# Tuning a nanobody against the FLI1 PNT domain

The target is the PNT domain of human Friend leukemia integration 1 transcription factor (FLI1).

Target sequence: PPPPNMTTNERRVIVPADPTLWTQEHVRQWLEWAIKEYSLMEIDTSFFQNMDGKELCKMNKEDFLRATTLYNTEVLLSHLSYLRESS

Starting nanobody: EVQVVESGGGLVQPGGSLRLSCAASGFTSSFSSYFVGWYRQAPGNQHERVAIILTNGNTNYPDSVKGRFTISRDNAKNTGYLQMNSLKSEDTAVYYCATLRFGEGLSRVRYWGQGTQVTVSS

Modelled complex:
């Protein structure tokens, strides 16, 4: 059956609004959340192990493509841009 | 009352085409700020994403439909579309439109339609 008509995600993760301030644990939580919410398959999560927000926010498109597909990269970069513009 | 309504499903012979529409209304944010995705579910299977179009216009498709399905959108009409060509019996499913955007913090706002049946059989 189809998912219900919902306006919210099922999991809440609390992280600093500015992703450049994220700890390694915040980065892990963000990635796990994004994978689930946007169904991001084919991602090498070990690539992000021990990476903090400062390091994450320096990554460009080519850096992400080393860990995952083009589609997943575009979703992840779009979300990071959104968060940085709104913080 | 946010609504997402699919239309355009039906019965078609193998090799045929259908164009699905996804009419959205009642959003508090602009439709242009939403991704539009098309998903399908056949009996006994999980949902499969068959197309998505991002706010920047970039699209993505799984290999099972790449080259045959094309997603598009008309932001002025608050409508998304799925053009399905070269249809196969394996494409038989209920097709759902979903709209989604980033919310505050780590959150996502998503609305699903009720679905439209596509049946491909001779």
């Amino acid at each position: 059956p189809p998912p219900p008509n919902m306006t919210t995600n099922e999991r809440r993760v609390i992280v600093p609004a500015d992703p450049t301030l994220w700890t390694q644990e915040h980065v892990r939580q963000w990635l796990e959340w994004a994978i689930k919410e946007y169904s991001l398959m084919e991602i090498d999560t070990s690539f992000f192990q021990n990476m903090d927000g400062k390091e994450l926010c320096k990554m460009n498109k080519e850096d992400f493509l080393r860990a995952t597909t083009l589609y997943n990269t575009e979703v992840l970069l779009s979300h990071l841009s959104y968060l940085r513009e709104s913080s | 009352e946010v609504q997402v309504v699919e239309s355009g499903g039906g019965l078609v012979q193998p090799g045929g085409s259908l164009r699905l529409s996804c009419a959205a209304s009642g959003f508090t944010s602009s439709f242009s700020s939403y991704f539009v995705g098309w998903y399908r579910q056949a009996p006994g299977n999980q949902h499969e994403r068959v197309a998505i179009i991002l706010t920047n216009g970039n699209t993505n498709y799984p290999d099972s439909v790449k080259g045959r399905f094309t997603i598009s959108r008309d932001n002025a009409k608050n409508t998304g579309y799925l053009q399905m060509n070269s249809l196969k019996s394996e494409d038989t499913a209920v097709y759902y439109c979903a709209t989604l955007r980033f919310g505050e913090g780590l959150s996502r706002v998503r609305y699903w339609g009720q679905g439209t049946q596509v049946t491909v059989s001779s």

Every structure and binding outcome here comes from prediction, and none has been measured.

## CDR3 and the CDR2 edge

Round 1 combines R101L, F102S and S107Y in the binder's CDR3 (numbering is sequential along each chain). F102 sits against target Y38, S78, H79 and Y82, while R101 and S107 only graze target Y38 and W33, respectively. The variant is predicted to bind far worse, so the starting design remains the parent. No reliable pose emerges. Losing the well-packed phenyl ring is the likeliest cause, though the three substitutions are not separated.

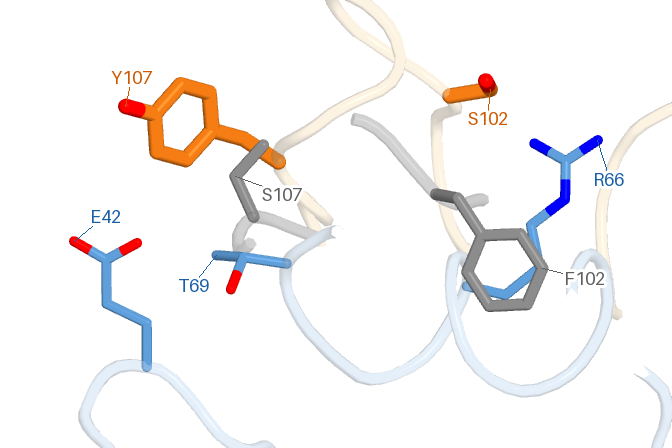
F102S and S107Y near target E42, R66 and T69, with the old binder overlaid on the new pose, old side chains gray, new ones orange and target residues blue. Dashes in these pictures mark polar contacts in a single prediction; the discussion ignores those that don't recur across predictions.

Round 2 brings S29T, N58V and R110Y. In CDR2, N58 hydrogen-bonds to target E74. S29 in CDR1 has no steady contact, and R110 in CDR3 brushes target M6 and T7. The modelled interaction gets stronger, and this becomes the parent. V58 lies against target E74, V75 and S78 in a shifted pose, while T29 and Y110 gain nothing. Nonpolar packing along that helix may outweigh the lost hydrogen bond, but valine cannot take sole credit.

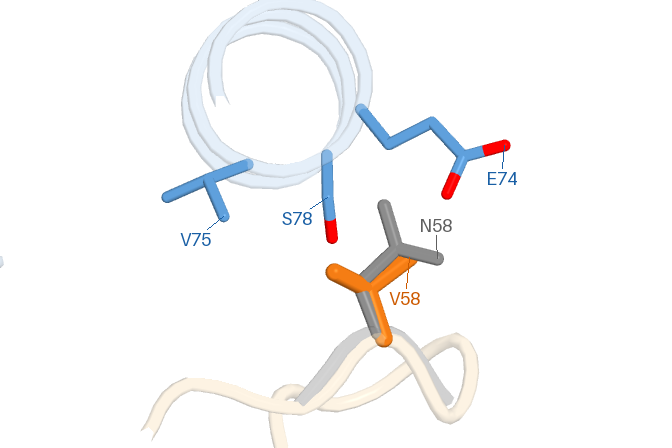
N58V beside target E74, V75 and S78, with the old binder overlaid on the new pose.

## CDR1 beside the target's aromatic residues

Round 3 tries F35W, enlarging a CDR1 ring that rests on target H79 and Y82. This is predicted to weaken binding and is dropped. The tryptophan meets target Y38 and V75 instead, the pose shifts, and binder F102 loses its backbone hydrogen bond to target Y82. The larger ring may nudge CDR3 out of place.

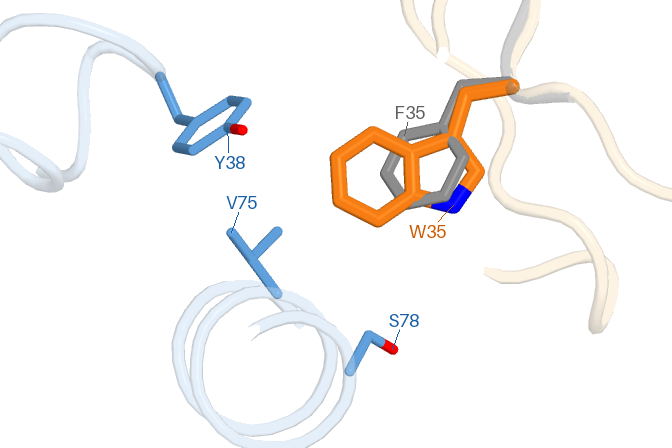
F35W with target Y38, V75 and S78, the old binder superimposed on the new pose.

In round 4, F35K replaces that same ring against target H79 and Y82. Predicted binding is about unchanged, and the parent keeps F35. The pose moves again, with lysine against target Y38 and binder Y110 hydrogen-bonding to target T8. An aromatic ring seems dispensable here, and a flexible chain may fit more easily than a rigid indole.

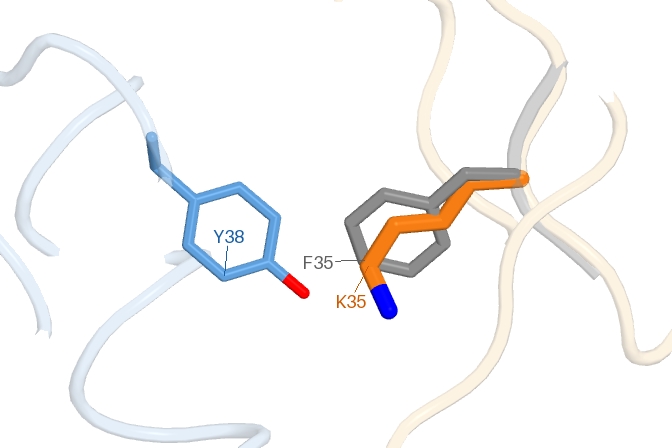
F35K next to target Y38, the old binder superimposed on the new pose.

## The CDR3 tip and neighbouring CDR2

Round 5 pairs T55Y in CDR2 with F102V. T55 touches target Y82, while F102 contacts target W33, H79 and Y82 and bonds to Y82 through its backbone. The modelled interaction gets far weaker, and the parent stands. The binder finds no dependable placement. Short, branched valine probably cannot fill the ring's space, although T55Y may contribute.

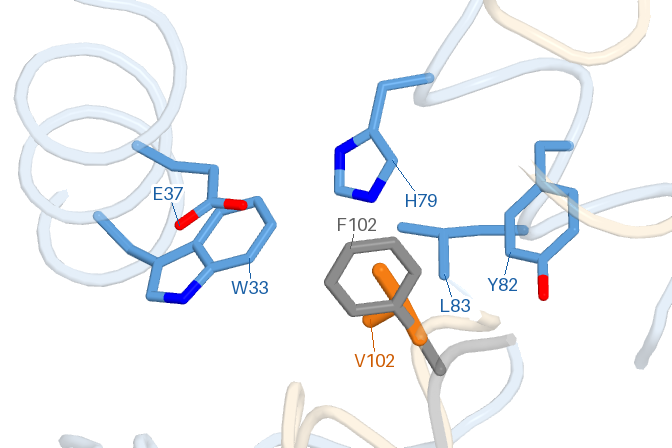
F102V among target W33, E37, H79, Y82 and L83.

Round 6 makes G105Y, at a glycine that skims target V13, I14 and V15. The variant is predicted to bind worse, with some doubt, and is not kept. Tyrosine leans on target I14, and binder E104 gains a backbone hydrogen bond with target V15. These added contacts do not explain the result; perhaps the loop needs glycine's flexibility.

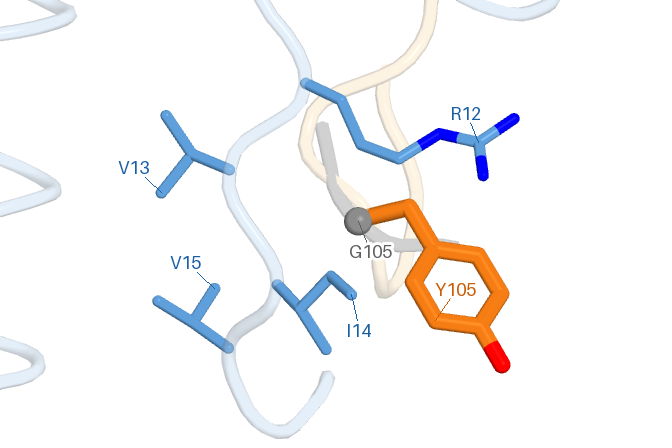
G105Y alongside target R12, V13, I14 and V15.

Round 7 tests F102R alone, replacing the ring nestled among target W33, H79 and Y82. It is predicted to weaken binding greatly, so F102 stays. No convincing pose forms. This isolates position 102 as critical, probably because a charged guanidinium suits this aromatic pocket poorly.

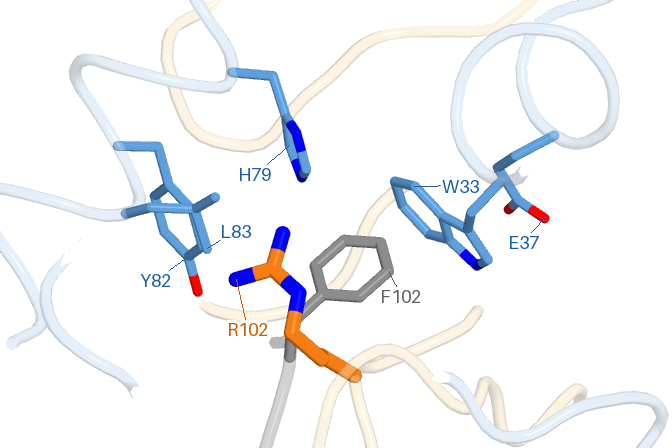
F102R among target W33, E37, H79, Y82 and L83.

Round 8 combines N56S in CDR2 with E104P in CDR3. N56 hydrogen-bonds to target S78, and E104 just reaches target R12. The pair is predicted to strengthen binding and is carried forward. In a shifted pose, S56 and P104 lightly touch target E74 and Y82, respectively, and binder V58 picks up target L70. Proline may stiffen the loop in a useful shape, but neither substitution is tested alone.

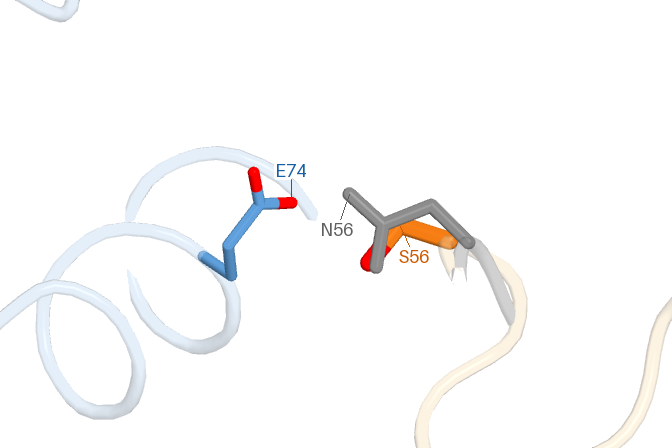
N56S near target E74, with the old binder overlaid on the new pose.

## CDR3 along the W33 to Y38 helix

Round 9 introduces R108S. The arginine lies against target E37 and Y38, forming a salt bridge with E37 and a hydrogen bond to its backbone. The modelled interaction gets stronger, giving a new parent. Serine hydrogen-bonds to both target residues. Elsewhere, binder L100 meets target Y38, binder Y110 bonds to target E37, and the binder's G105 backbone bonds to target H79. A small side chain seems to let the loop settle closer, which outweighs the salt bridge.

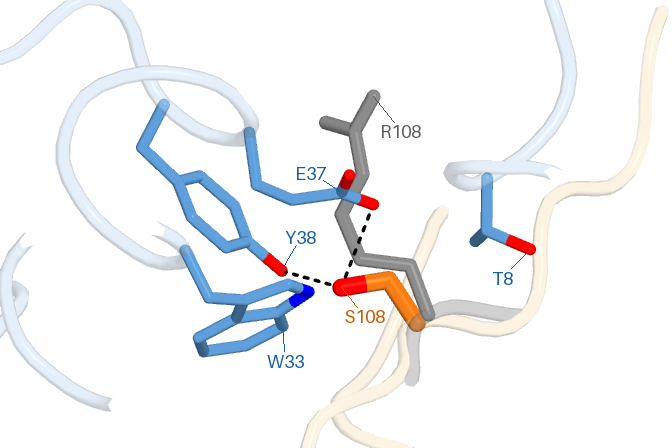
R108S with target T8, W33, E37 and Y38.

In round 10, S108K replaces the serine that bonds to target E37 and Y38. The variant is predicted to bind worse and is set aside. Lysine restores the salt bridge, but binder L100 leaves target Y38, and the backbones of F102 and G103 lose their bonds to target Y82. Like arginine, a long cation appears to reach E37 at the expense of the loop's fit.

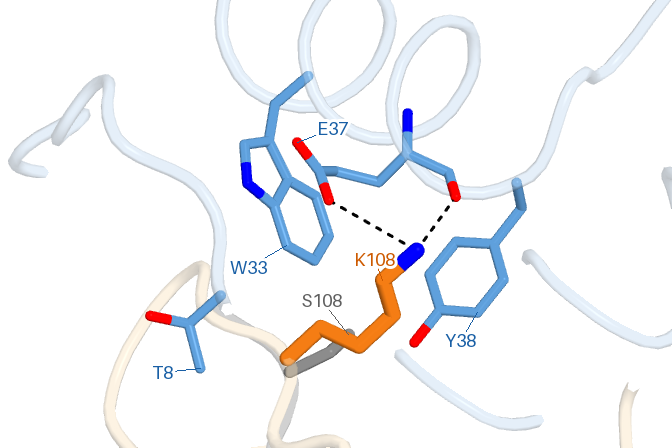
S108K with target T8, W33, E37 and Y38.

Round 11 makes L100Y and L106P. L100 touches target Y38, while L106 tucks against target V13, V15, W30 and W33, with a backbone hydrogen bond to W33. Together they are predicted to weaken binding sharply, and neither is kept. Y100 still contacts Y38, but proline retains only packing against V15 and W33. The loop's backbone bonds to target W33, H79 and Y82 disappear. Proline plausibly distorts the loop, though the tyrosine may share the blame.

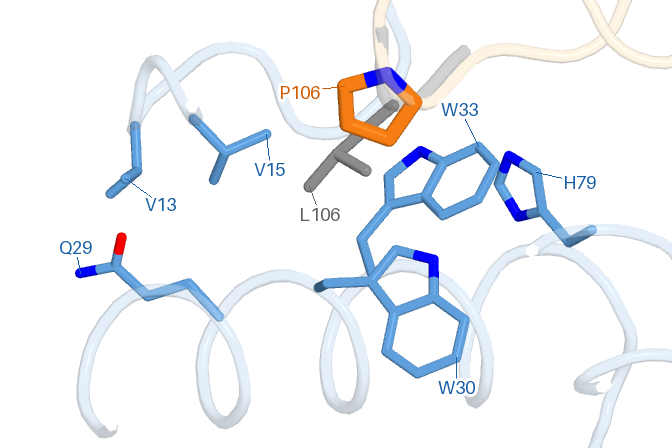
L106P facing target V13, V15, Q29, W30, W33 and H79.

Round 12 combines G105F, L106Y and S108R. In the parent, the G105 backbone bonds to target H79, L106 fills the target's valine and tryptophan patch, and S108 bonds to target E37 and Y38. The modelled interaction gets much weaker, leaving the parent in place. With no trustworthy pose, crowding by three larger side chains is only a guess.

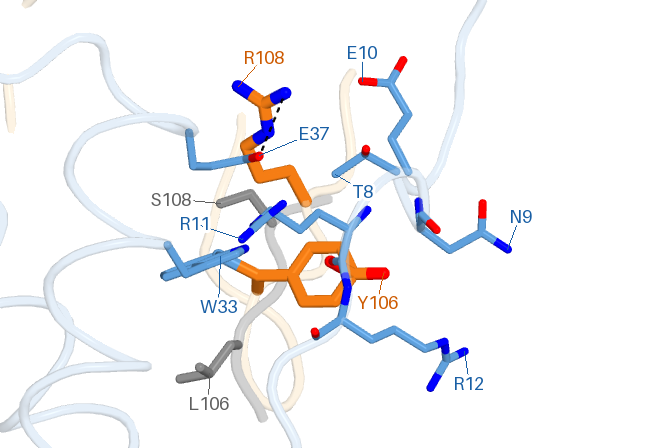
L106Y and S108R near target T8 to R12, W33 and E37.

Round 13 tries L106W alone, at the leucine contacting target V13, V15, W30 and W33. It is predicted to bind about as well, and leucine stays. Tryptophan keeps those contacts and the backbone bond, and adds target W22 and Q29. However, binder F35 and L100 leave target Y38, and binder L54 leaves target E74, so gains and losses may cancel.

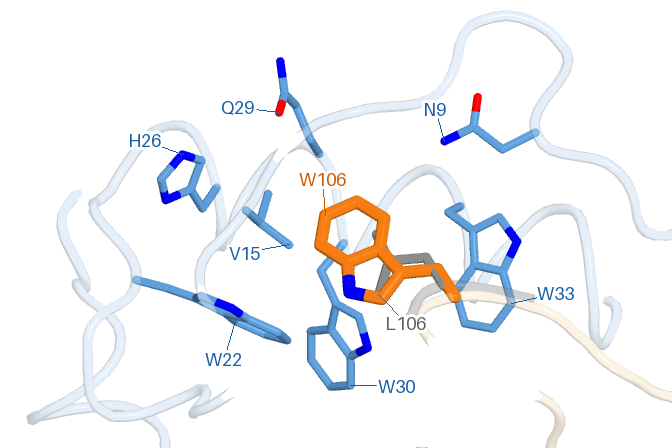
L106W amid target V15, W22, Q29, W30 and W33.

Round 14 makes S108N, again changing the serine bonded to target E37 and Y38. The modelled interaction holds roughly steady, and the parent is retained. Asparagine bonds to both residues too, suggesting that compact, neutral polar groups suit this position.

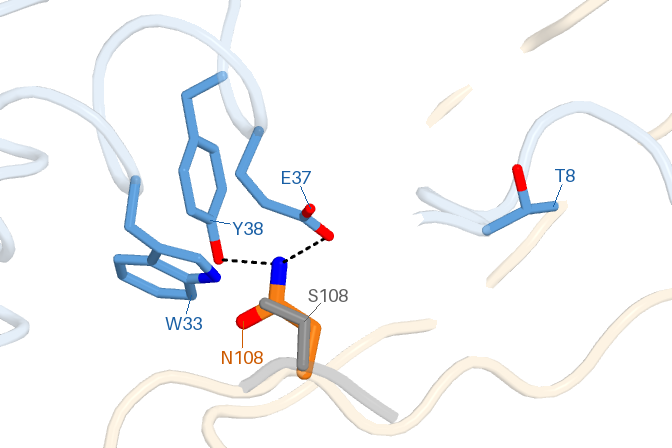
S108N with target T8, W33, E37 and Y38.

## The whole interface

The best design is the round 9 variant, carrying S29T, N56S, N58V, E104P, R108S and R110Y. It is predicted to bind far better than the start, with a confidently modelled interface.

Final sequence: EVQVVESGGGLVQPGGSLRLSCAASGFTTSFSSYFVGWYRQAPGNQHERVAIILTSGVTNYPDSVKGRFTISRDNAKNTGYLQMNSLKSEDTAVYYCATLRFGPGLSSVYYWGQGTQVTVSS

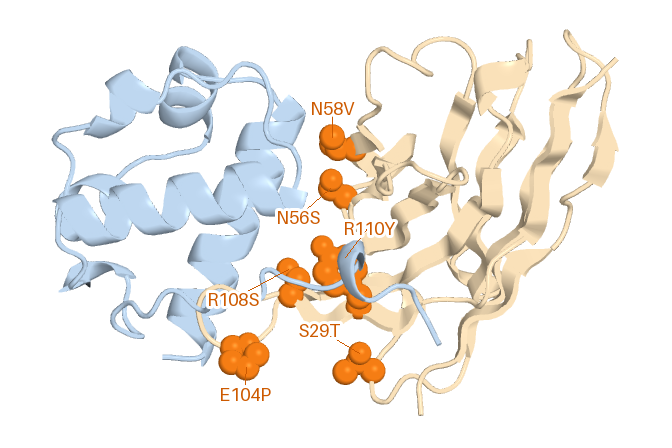
The final complex, with the target pale blue, the binder pale orange and side chains that differ from the start as orange spheres.

The predictions favor two hydrophobic anchors in the binder's CDR3. Phenylalanine at 102 sits against target Y38, S78, H79 and Y82, and leucine at 106 covers target V13, V15, W30 and W33, where tryptophan also fits. Around them, the loop's backbone bonds to target W33, H79 and Y82. Position 105 is probably best left as glycine, and 108 wants serine or asparagine to bond with target E37 and Y38.

In CDR2, binder I52, L54 and V58 supply nonpolar packing along the target helix spanning L70 to V75, although V58, like S56 and P104, is supported only in combination.

The predictions argue against arginine at 102, tryptophan at 35 and long cations at 108, even when these make a salt bridge. Combinations that shrink residue 102, put proline at 106 or enlarge 105, 106 and 108 together are also best avoided.